Designing a minibinder against a bacterial glycosyl transferase

The site on this bacterial glycosyl transferase mixes aromatic and aliphatic side chains with charged and polar ones, many of them on loops. A binder must cover the greasy surfaces without stranding polar groups away from water or a partner.

Target sequence: MSIKVIPVYLPQFHQIPENDNWWGEGFTEWVNVRNAKPLFDGHNQPRIPLNHNYYDLSDIETLKWQCQLARKYGVYGFCMYHYWFNGHLLLEKPMEMLLAHPEIDINYCISWANHDWNDSWKAKDGAPQTLISHDFDDEQDWVNHFNYMLPFFKDPRYMCENDKPIMVIYVPNLIRKLNKMLDIWTQMAKDAGFEGLTYIYQSAASTYDNSWDKSKFAYGVEMNPQYINLLYNNEPQKVPFWFVKTVRFIKQLFHINRSLAPFMYNRKSVRRLDYDLCWKNILKHKPVAENLIPCAFTDWDNTPRHRMNGYLYDGMTASKFKRYFKELVTKVKREYHTDMIFVFAWNEWAEGGYLEPDERNGYALLEAIEDALKS

Starting minibinder, 67 residues: SVEEQLRSHGITIDELLDFVRKFHFIPDELREFLRAFGFSNDDFLEAVNHPKFQKYFLDFDGFFFRR

Modelled complex:
């Protein structure tokens, strides 16, 4: 069975007016990546792209380079994040440029990142401000959204299963009228000449949550490392047991009916999880359903955005990823009913999850993909 | 429900969420916090599936970059 390696793709490496307004003139993902500093002795920050290639995704030559690089090392294509807020697009230029340039050799699919945006990491008082939000109950918007996506579904390079274009929805269970929307989308796809859509749910929480109706979805993603961290402990206890007991005791003794969180401790050190333990748990985990898609992660470190409130996986090396990814490919052939492996990620530089070359590893992460696929 | 069990311990879901947000809990820390009140791992998993908690984990675990 030939395995299709599908890393998720972040389009936030070009300037848009909304980000300028929210985060400052000239904001792209590179701002946080470039400005990251070590938080402890030996911390691998900042992450530096090979040859200081702080690229701009509004440049077609960047997109061509990415696609050529991915195909060279055996990456099947990209699962591209798509941001649609009731007709308001964000970060759409890379995918629209890809559509406009059919000569670029890549497969791709859409993942609708359907969560609201807020400023929670800047909210010192614990009350984040909503920056942009969805109205999921707007039925005309469902039609408008499908019509926007239809040209991409018709692209010969668009990922399709049994004449049903792949449609990933990141958090489907946020959508109150989900089944009605999917029925409309399926019928619109049939009216356009397809057999329907192949629906995939992606977020770790949605995949783990059995309380919502998954029956219209062909697949769910084990979106690691978040998914495995929901199932297994990764680190020693960091919240002191006495502290939790003390808070409960004080509330009971003084009959406090308000949160004590405003008087609580701010973090003095970044959380460091165990990379090897995380991968061990991924590899030992048995899929809980027949329709799950396995997911690899290269690394995770979100401290460029969150500073001391972030977390990272300690002990990552390219040679460890090479070994673990090869083991995952073997596991997938034995234990899963799909030819797909998702990867976190192609270019999540501010979260430490990328396959693109950096100064530390050169091309070693991409070479790990290529090596695993040879067997 | 986990909400009802929390209330029996003198805690609302909103108070728990506010605590989680102020401390920037990752799942391991929320699991241990709930365990200190006698909740099982299954109760923890029910809690993280609550709509308010799912929104928090989406906001924290990487969705800032999709802004």
């Amino acid at each position: 069975m030939s395995i299709k390696v599908i890393p998720v793709y972040l389009p936030q490496f070009h300037q848009i007016p909304e980000n300028d307004n929210w985060w400052g003139e000239g904001f792209t993902e590179w701002v946080n990546v470039r400005n990251a500093k070590p938080l402890f002795d030996g911390h691998n920050q900042p992450r530096i792209p090979l040859n200081h290639n702080y690229y701009d995704l509004s440049d077609i030559e960047t997109l061509k380079w990415q696609c050529q690089l991915a195909r060279k090392y055996g990456v099947y294509g990209f699962c591209m994040y798509h941001y649609w807020f009731n007709g308001h697009l964000l970060l759409e230029k890379p995918m629209e440029m890809l559509l406009a340039h059919p000569e670029i050799d890549i497969n791709y699919c859409i993942s609708w990142a359907n969560h609201d945006w807020n400023d929670s990491w800047k909210a010192k008082d614990g009350a984040p401000q909503t920056l942009i939000s969805h109205d999921f109950d707007d039925e005309q918007d469902w039609v408008n959204h499908f019509n926007y996506m239809l040209p991409f579904f018709k692209d010969p390079r668009y990922m399709c299963e049994n004449d049903k274009p792949i449609m990933v929805i990141y958090v489907p269970n946020l959508i109150r009228k989900l089944n009605k929307m999917l029925d409309i989308w399926t019928q619109m796809a049939k009216d356009a000449g397809f057999e329907g859509l192949t629906y995939i749910y992606q977020s770790a929480a949605s995949t783990y949550d059995n309380s919502w109706d998954k029956s219209k979805f062909a697949y769910g993603v084990e979106m690691n490392p978040q998914y495995i961290n929901l199932l297994y402990n990764n680190e020693p206890q960091k919240v002191p047991f006495w502290f939790v007991k003390t808070v409960r005791f004080i509330k009971q003794l003084f009959h406090i009916n308000r949160s004590l969180a405003p008087f609580m401790y701010n973090r003095k050190s970044v959380r460091r999880l165990d990379y090897d333990l995380c991968w061990k748990n991924i590899l030992k985990h048995k899929p809980v359903a027949e329709n799950l898609i396995p997911c690899a992660f290269t690394d995770w470190d979100n401290t460029p955005r969150h500073r001391m409130n972030g977390y990272l996986y300690d002990g990552m090396t390219a040679s460890k990823f090479k070994r673990y990814f090869k083991e995952l490919v073997t596991k997938v052939k034995r234990e899963y009913h799909t030819d797909m492996i998702f990867v976190f990620a192609w270019n999540e530089w501010a979260e430490g999850g990328y396959l693109e070359p950096d100064e530390r590893n050169g091309y070693a992460l991409l070479e790990a993909i290529e090596d695993a696929l040879k067997s | 429900s986990v909400e009802e069990q929390l209330r029996s311990h003198g805690i609302t879901i909103d108070e728990l969420l506010d605590f989680v947000r102020k401390f920037h809990f990752i799942p391991d820390e929320l699991r241990e916090f709930l365990r200190a009140f006698g909740f099982s791992n299954d109760d923890f998993l029910e809690a993280v599936n609550h709509p308010k908690f799912q929104k928090y984990f989406l906001d924290f675990d990487g969705f800032f970059f999709r802004r």

Every structure and outcome here comes from computation, with nothing measured at the bench. Each step makes one or more replacements in the parent sequence, the best binder design so far, and is judged against it.

1. What happens when Lys22Glu reverses a charge in the binder's second helix? Result: the ranking is essentially unchanged, and the parent sequence stays. Lys22 only grazes target Lys124 and Asp125, whereas Glu22 forms a salt bridge with target Lys251 and a hydrogen bond to Ser259. Among other changes, binder Glu15 loses its own bridge to Lys251, so the new pairing may merely substitute for the old.

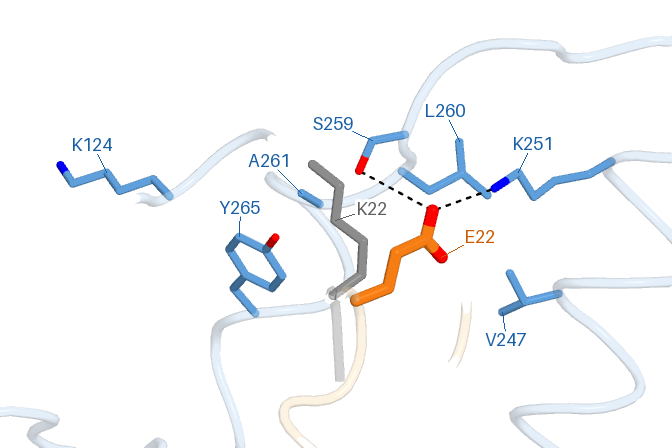
Lys22Glu, with the old side chain gray, the new one orange and target residues, including Lys124, Lys251 and Ser259, blue. In every panel, a dashed line is a polar contact in that particular model; some don't hold up in repeat predictions, and the text doesn't count them.

2. How does Glu29Leu, which removes a charge from the binder's third helix, fare? Result: it is predicted to bind more weakly and is dropped. Glu29 rests against target Val239 and forms salt bridges with Arg267 and Arg271. The variant cannot be placed reliably on the target, but leucine's inability to pair with those arginines is a likely cause.

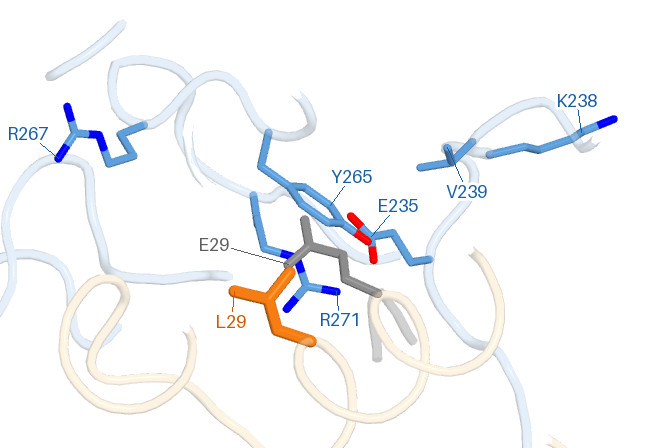
Glu29Leu with target Val239, Arg267 and Arg271.

3. What follows from making Arg21Tyr, Phe37Met, Phe44Leu and Arg67Met together? Result: the design ranks worse, and none is kept. In the parent sequence, Phe37 lies against target Val244 and Arg67 against target Trp117, while binder Arg21 and Phe44 make only glancing contact. With no dependable model of the new complex, the loss cannot be traced to any one replacement.

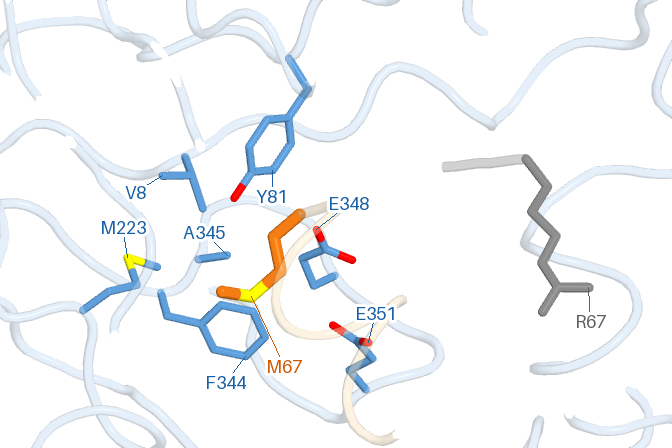
Arg67Met, with the variant overlaid on the earlier design's pose, near target Tyr81, Phe344, Glu348 and Glu351.

4. In the loop after the binder's second helix, what does Ile26Met do? Result: predicted affinity falls, so isoleucine stays. Ile26 nestles against target Arg271, Leu273 and Tyr311. The variant's placement is uncertain, but a branched, compact side chain may fit this patch better than the longer, more flexible methionine.

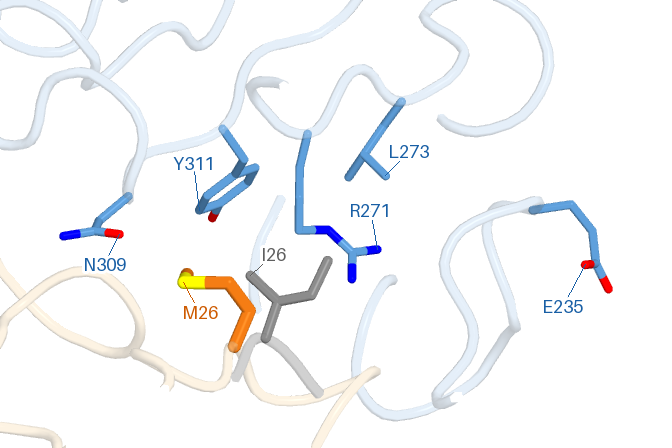
Ile26Met with target Arg271, Leu273 and Tyr311.

5. What is the effect of Asn49Ala, which trims a side chain in the binder's fourth helix? Result: the design is predicted to bind far better and becomes the parent sequence. Both residues touch target Asp209, but the binder shifts. Its Val48 now meets target Leu230, and its Gly62 backbone hydrogen-bonds to target Arg305, while binder Glu15 and Phe37 lose target Lys251 and Val244, respectively. Alanine is small and favors helices, so it may let this helix settle more closely.

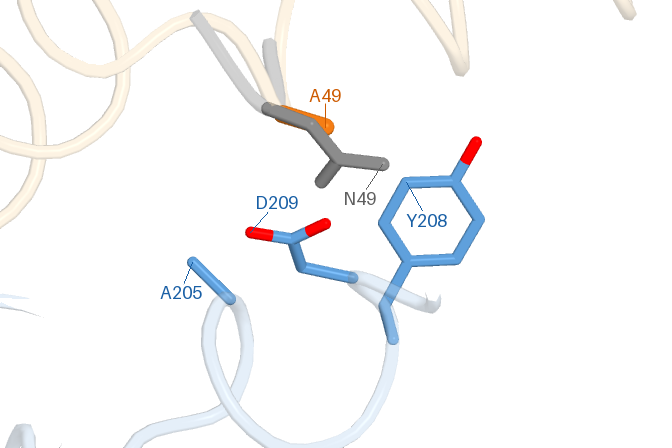
Asn49Ala with target Ala205, Tyr208 and Asp209.

6. How does Asp61Asn, an acid-to-amide exchange in the binder's fifth helix, compare? Result: the modelled interface deteriorates, and the replacement is set aside. Asp61 has little contact with the target, while Asn61 leans on target Gln226 and hydrogen-bonds to Tyr311. However, the pose moves, separating binder Gly62 from target Arg305 and binder Phe63 from target His115. Those losses may outweigh the local gain.

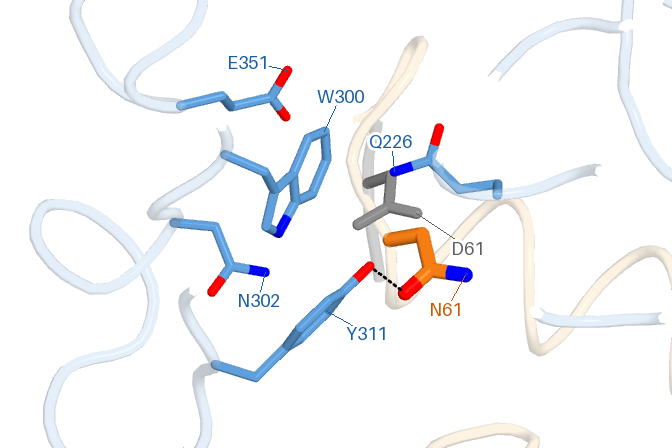
Asp61Asn with target Gln226, Trp300 and Tyr311.

7. What does Lys22Glu do now that the parent sequence carries Ala49? Result: it ranks worse, and lysine remains. Here Lys22 lies against target Met264, while Glu22 hydrogen-bonds to target Ser259 and touches Ala261, without the salt bridge of step 1. Giving up an established contact may explain why a previously neutral replacement now has a cost.

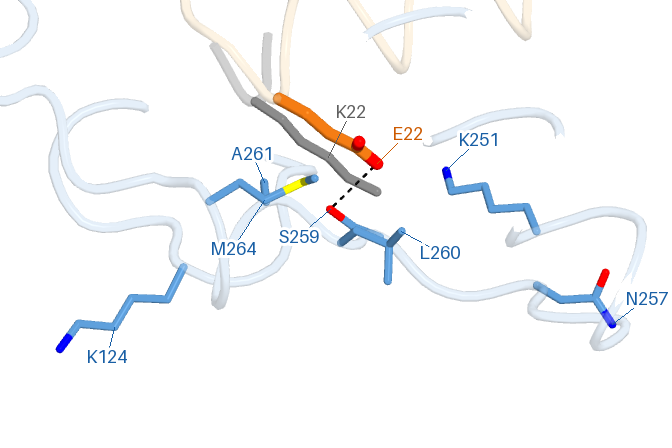
Lys22Glu with target Ser259, Ala261 and Met264.

8. What comes of Pro27Tyr at the start of the binder's third helix? Result: predicted affinity rises, and Tyr27 is carried forward. Proline touches target Leu230, and tyrosine keeps that contact while also reaching Asn229. The larger ring plausibly covers more of this target helix, although the bond from binder Gly62 to target Arg305 disappears.

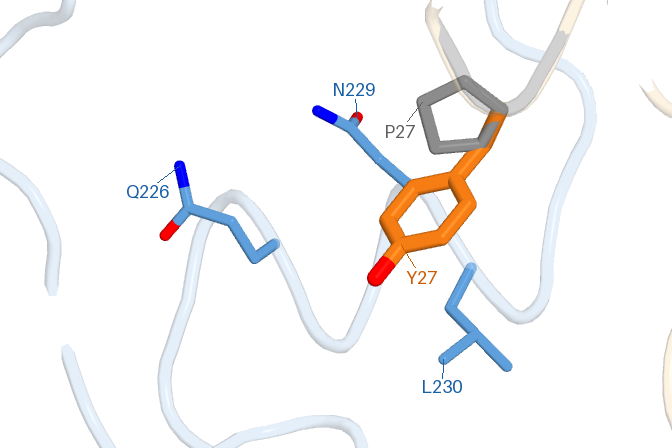
Pro27Tyr with target Gln226, Asn229 and Leu230.

9. How does the design respond to Phe25Leu, which takes a ring out of a binder loop? Result: it ranks about level, leaving the parent sequence in place. Phe25 contacts target Phe243, and Leu25 contacts target Phe241 instead. Binder Gly62 regains its bond to target Arg305 as binder Phe19 loses target Ile250, so the changes may roughly cancel.

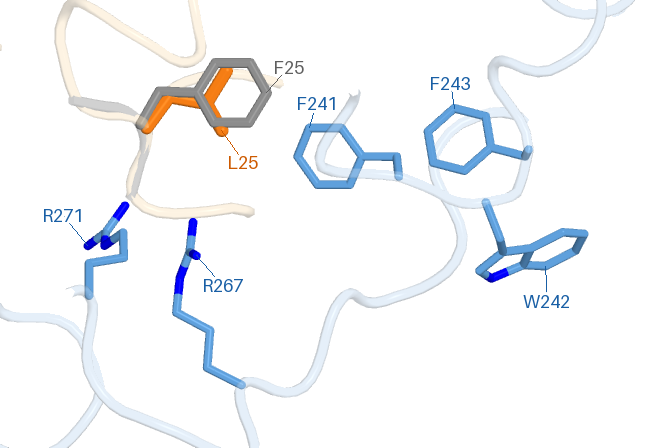
Phe25Leu with target Phe241, Trp242 and Phe243.

10. What happens when Phe23Asn, Phe25Leu, Asp61Asn and Phe63Leu are combined? Result: the design is predicted to bind more tightly, and all four enter the parent sequence. Binder residue 23 trades target Trp242 for Ala261 and Tyr265, keeping its backbone hydrogen bond to Arg267. Binder residue 25 moves from target Phe243 to Tyr265, and binder residue 63 from target Tyr170 to Trp300 and Phe344. Asn61 keeps the contacts that Asp61 by now makes with target Gln226, Trp300 and Tyr311. No single replacement can take the credit, and the group includes two that brought no gain alone in earlier steps.

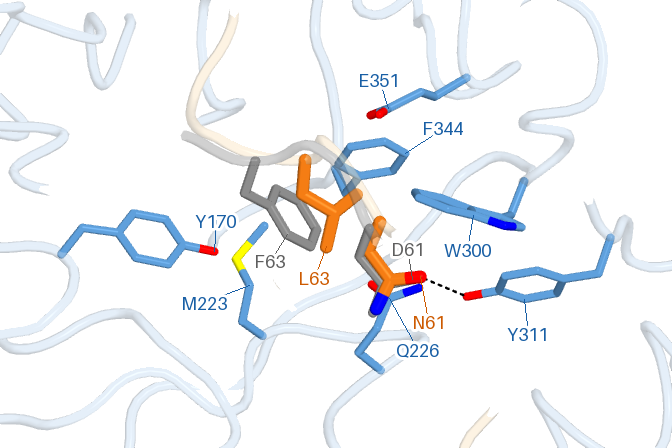
Phe63Leu and Asp61Asn with target Tyr170, Gln226, Trp300, Tyr311 and Phe344.

11. In the binder's tail, what is the outcome of Phe64Ser? Result: predicted binding is about the same, and the parent sequence keeps phenylalanine. Phe64 sits against target Tyr170, whereas serine only skims the target loop from His115 to Asn118. New contacts from binder Leu63 to target His115 and from binder Leu45 to target Leu231 may compensate for the missing ring.

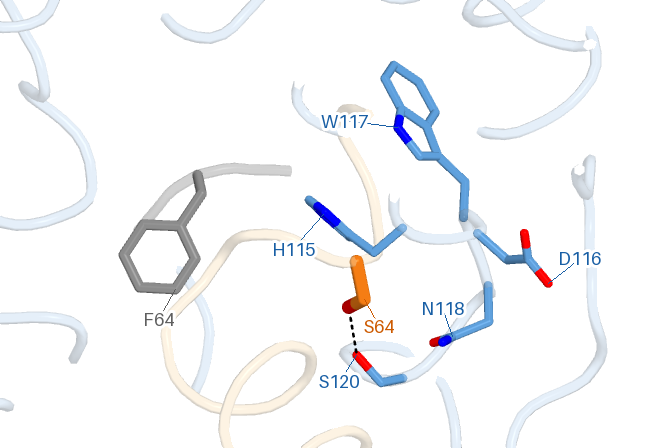
Phe64Ser, with the old binder overlaid on the new pose, near target His115, Asp116, Trp117 and Asn118.

12. How do Arg31Trp, Leu45Met, Phe64Leu and Phe65Lys fare together? Result: the design ranks far worse and is discarded. Trp31 still touches target Asn233 but lacks arginine's hydrogen bonds to it and to the backbone of Asn229 and Leu230. Met45 keeps target Tyr208 but loses Leu230, Leu64 leaves target Tyr170 for Tyr83, Ala113 and His115, and Lys65 gives up phenylalanine's packing against target His115 and Trp117. The pose also shifts, and binder Ile26 and Glu29 no longer press against target Arg271. Any of these losses could contribute.

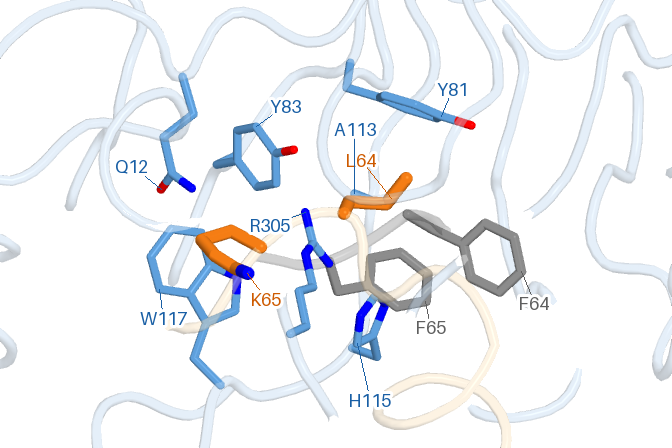
Phe65Lys and Phe64Leu with target Tyr83, Ala113, His115 and Trp117.

13. What does Phe44Tyr, adding a hydroxyl in the binder's fourth helix, change? Result: the ranking holds roughly steady, and the parent sequence is retained. Phe44 rests on target Leu230, while Tyr44 hydrogen-bonds to its backbone. Binder Arg31 gains contact with target Tyr232, but binder Leu45 loses Leu230, suggesting an even trade of packing for polar bonds.

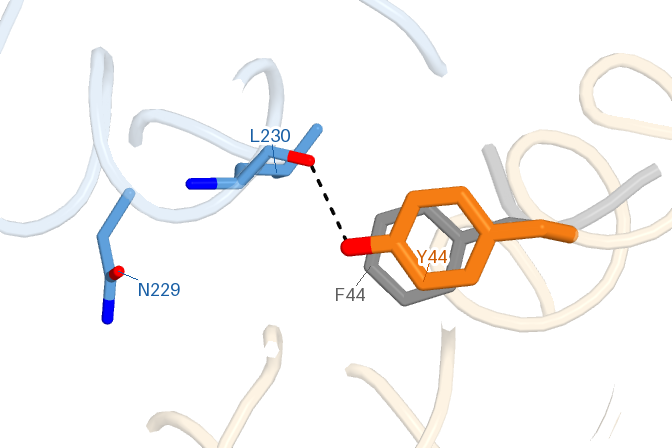
Phe44Tyr with target Asn229 and Leu230.

The best design is that of step 10, carrying Phe23Asn, Phe25Leu, Pro27Tyr, Asn49Ala, Asp61Asn and Phe63Leu. It ranks far better than the start, and its interface is modelled with confidence.

Final sequence: SVEEQLRSHGITIDELLDFVRKNHLIYDELREFLRAFGFSNDDFLEAVAHPKFQKYFLDFNGLFFRR

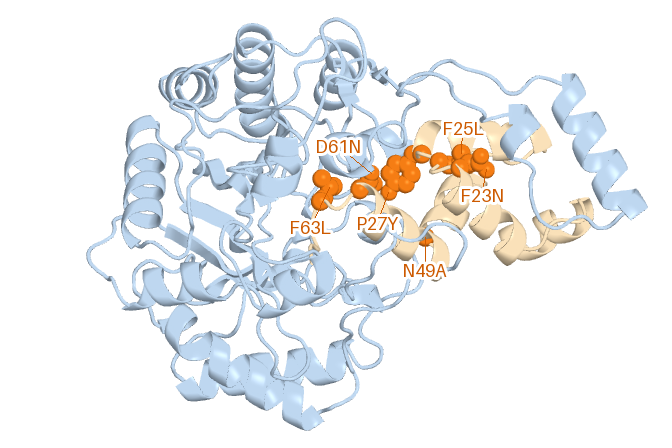
The whole final complex, with the target pale blue, the binder pale orange and side chains that differ from the start as orange spheres.

For this target, the predictions favor a small residue, alanine, at binder position 49 beside target Asp209, and tyrosine at binder position 27 over target Asn229 and Leu230. They also favor keeping the binder's branched Ile26 against target Leu273 and Tyr311, and its acidic Glu29 by target Arg267 and Arg271. Support for binder Asn23, Leu25, Asn61 and Leu63 applies only to the set, as does the case for retaining hydrogen-bonding Arg31 and hydrophobic Leu45 and Phe65. Binder positions 44 and 64 tolerate tyrosine and serine, respectively. The predictions disfavor leucine at binder position 29, methionine at 26 and, once Ala49 is present, glutamate at 22 or Asp61Asn by itself.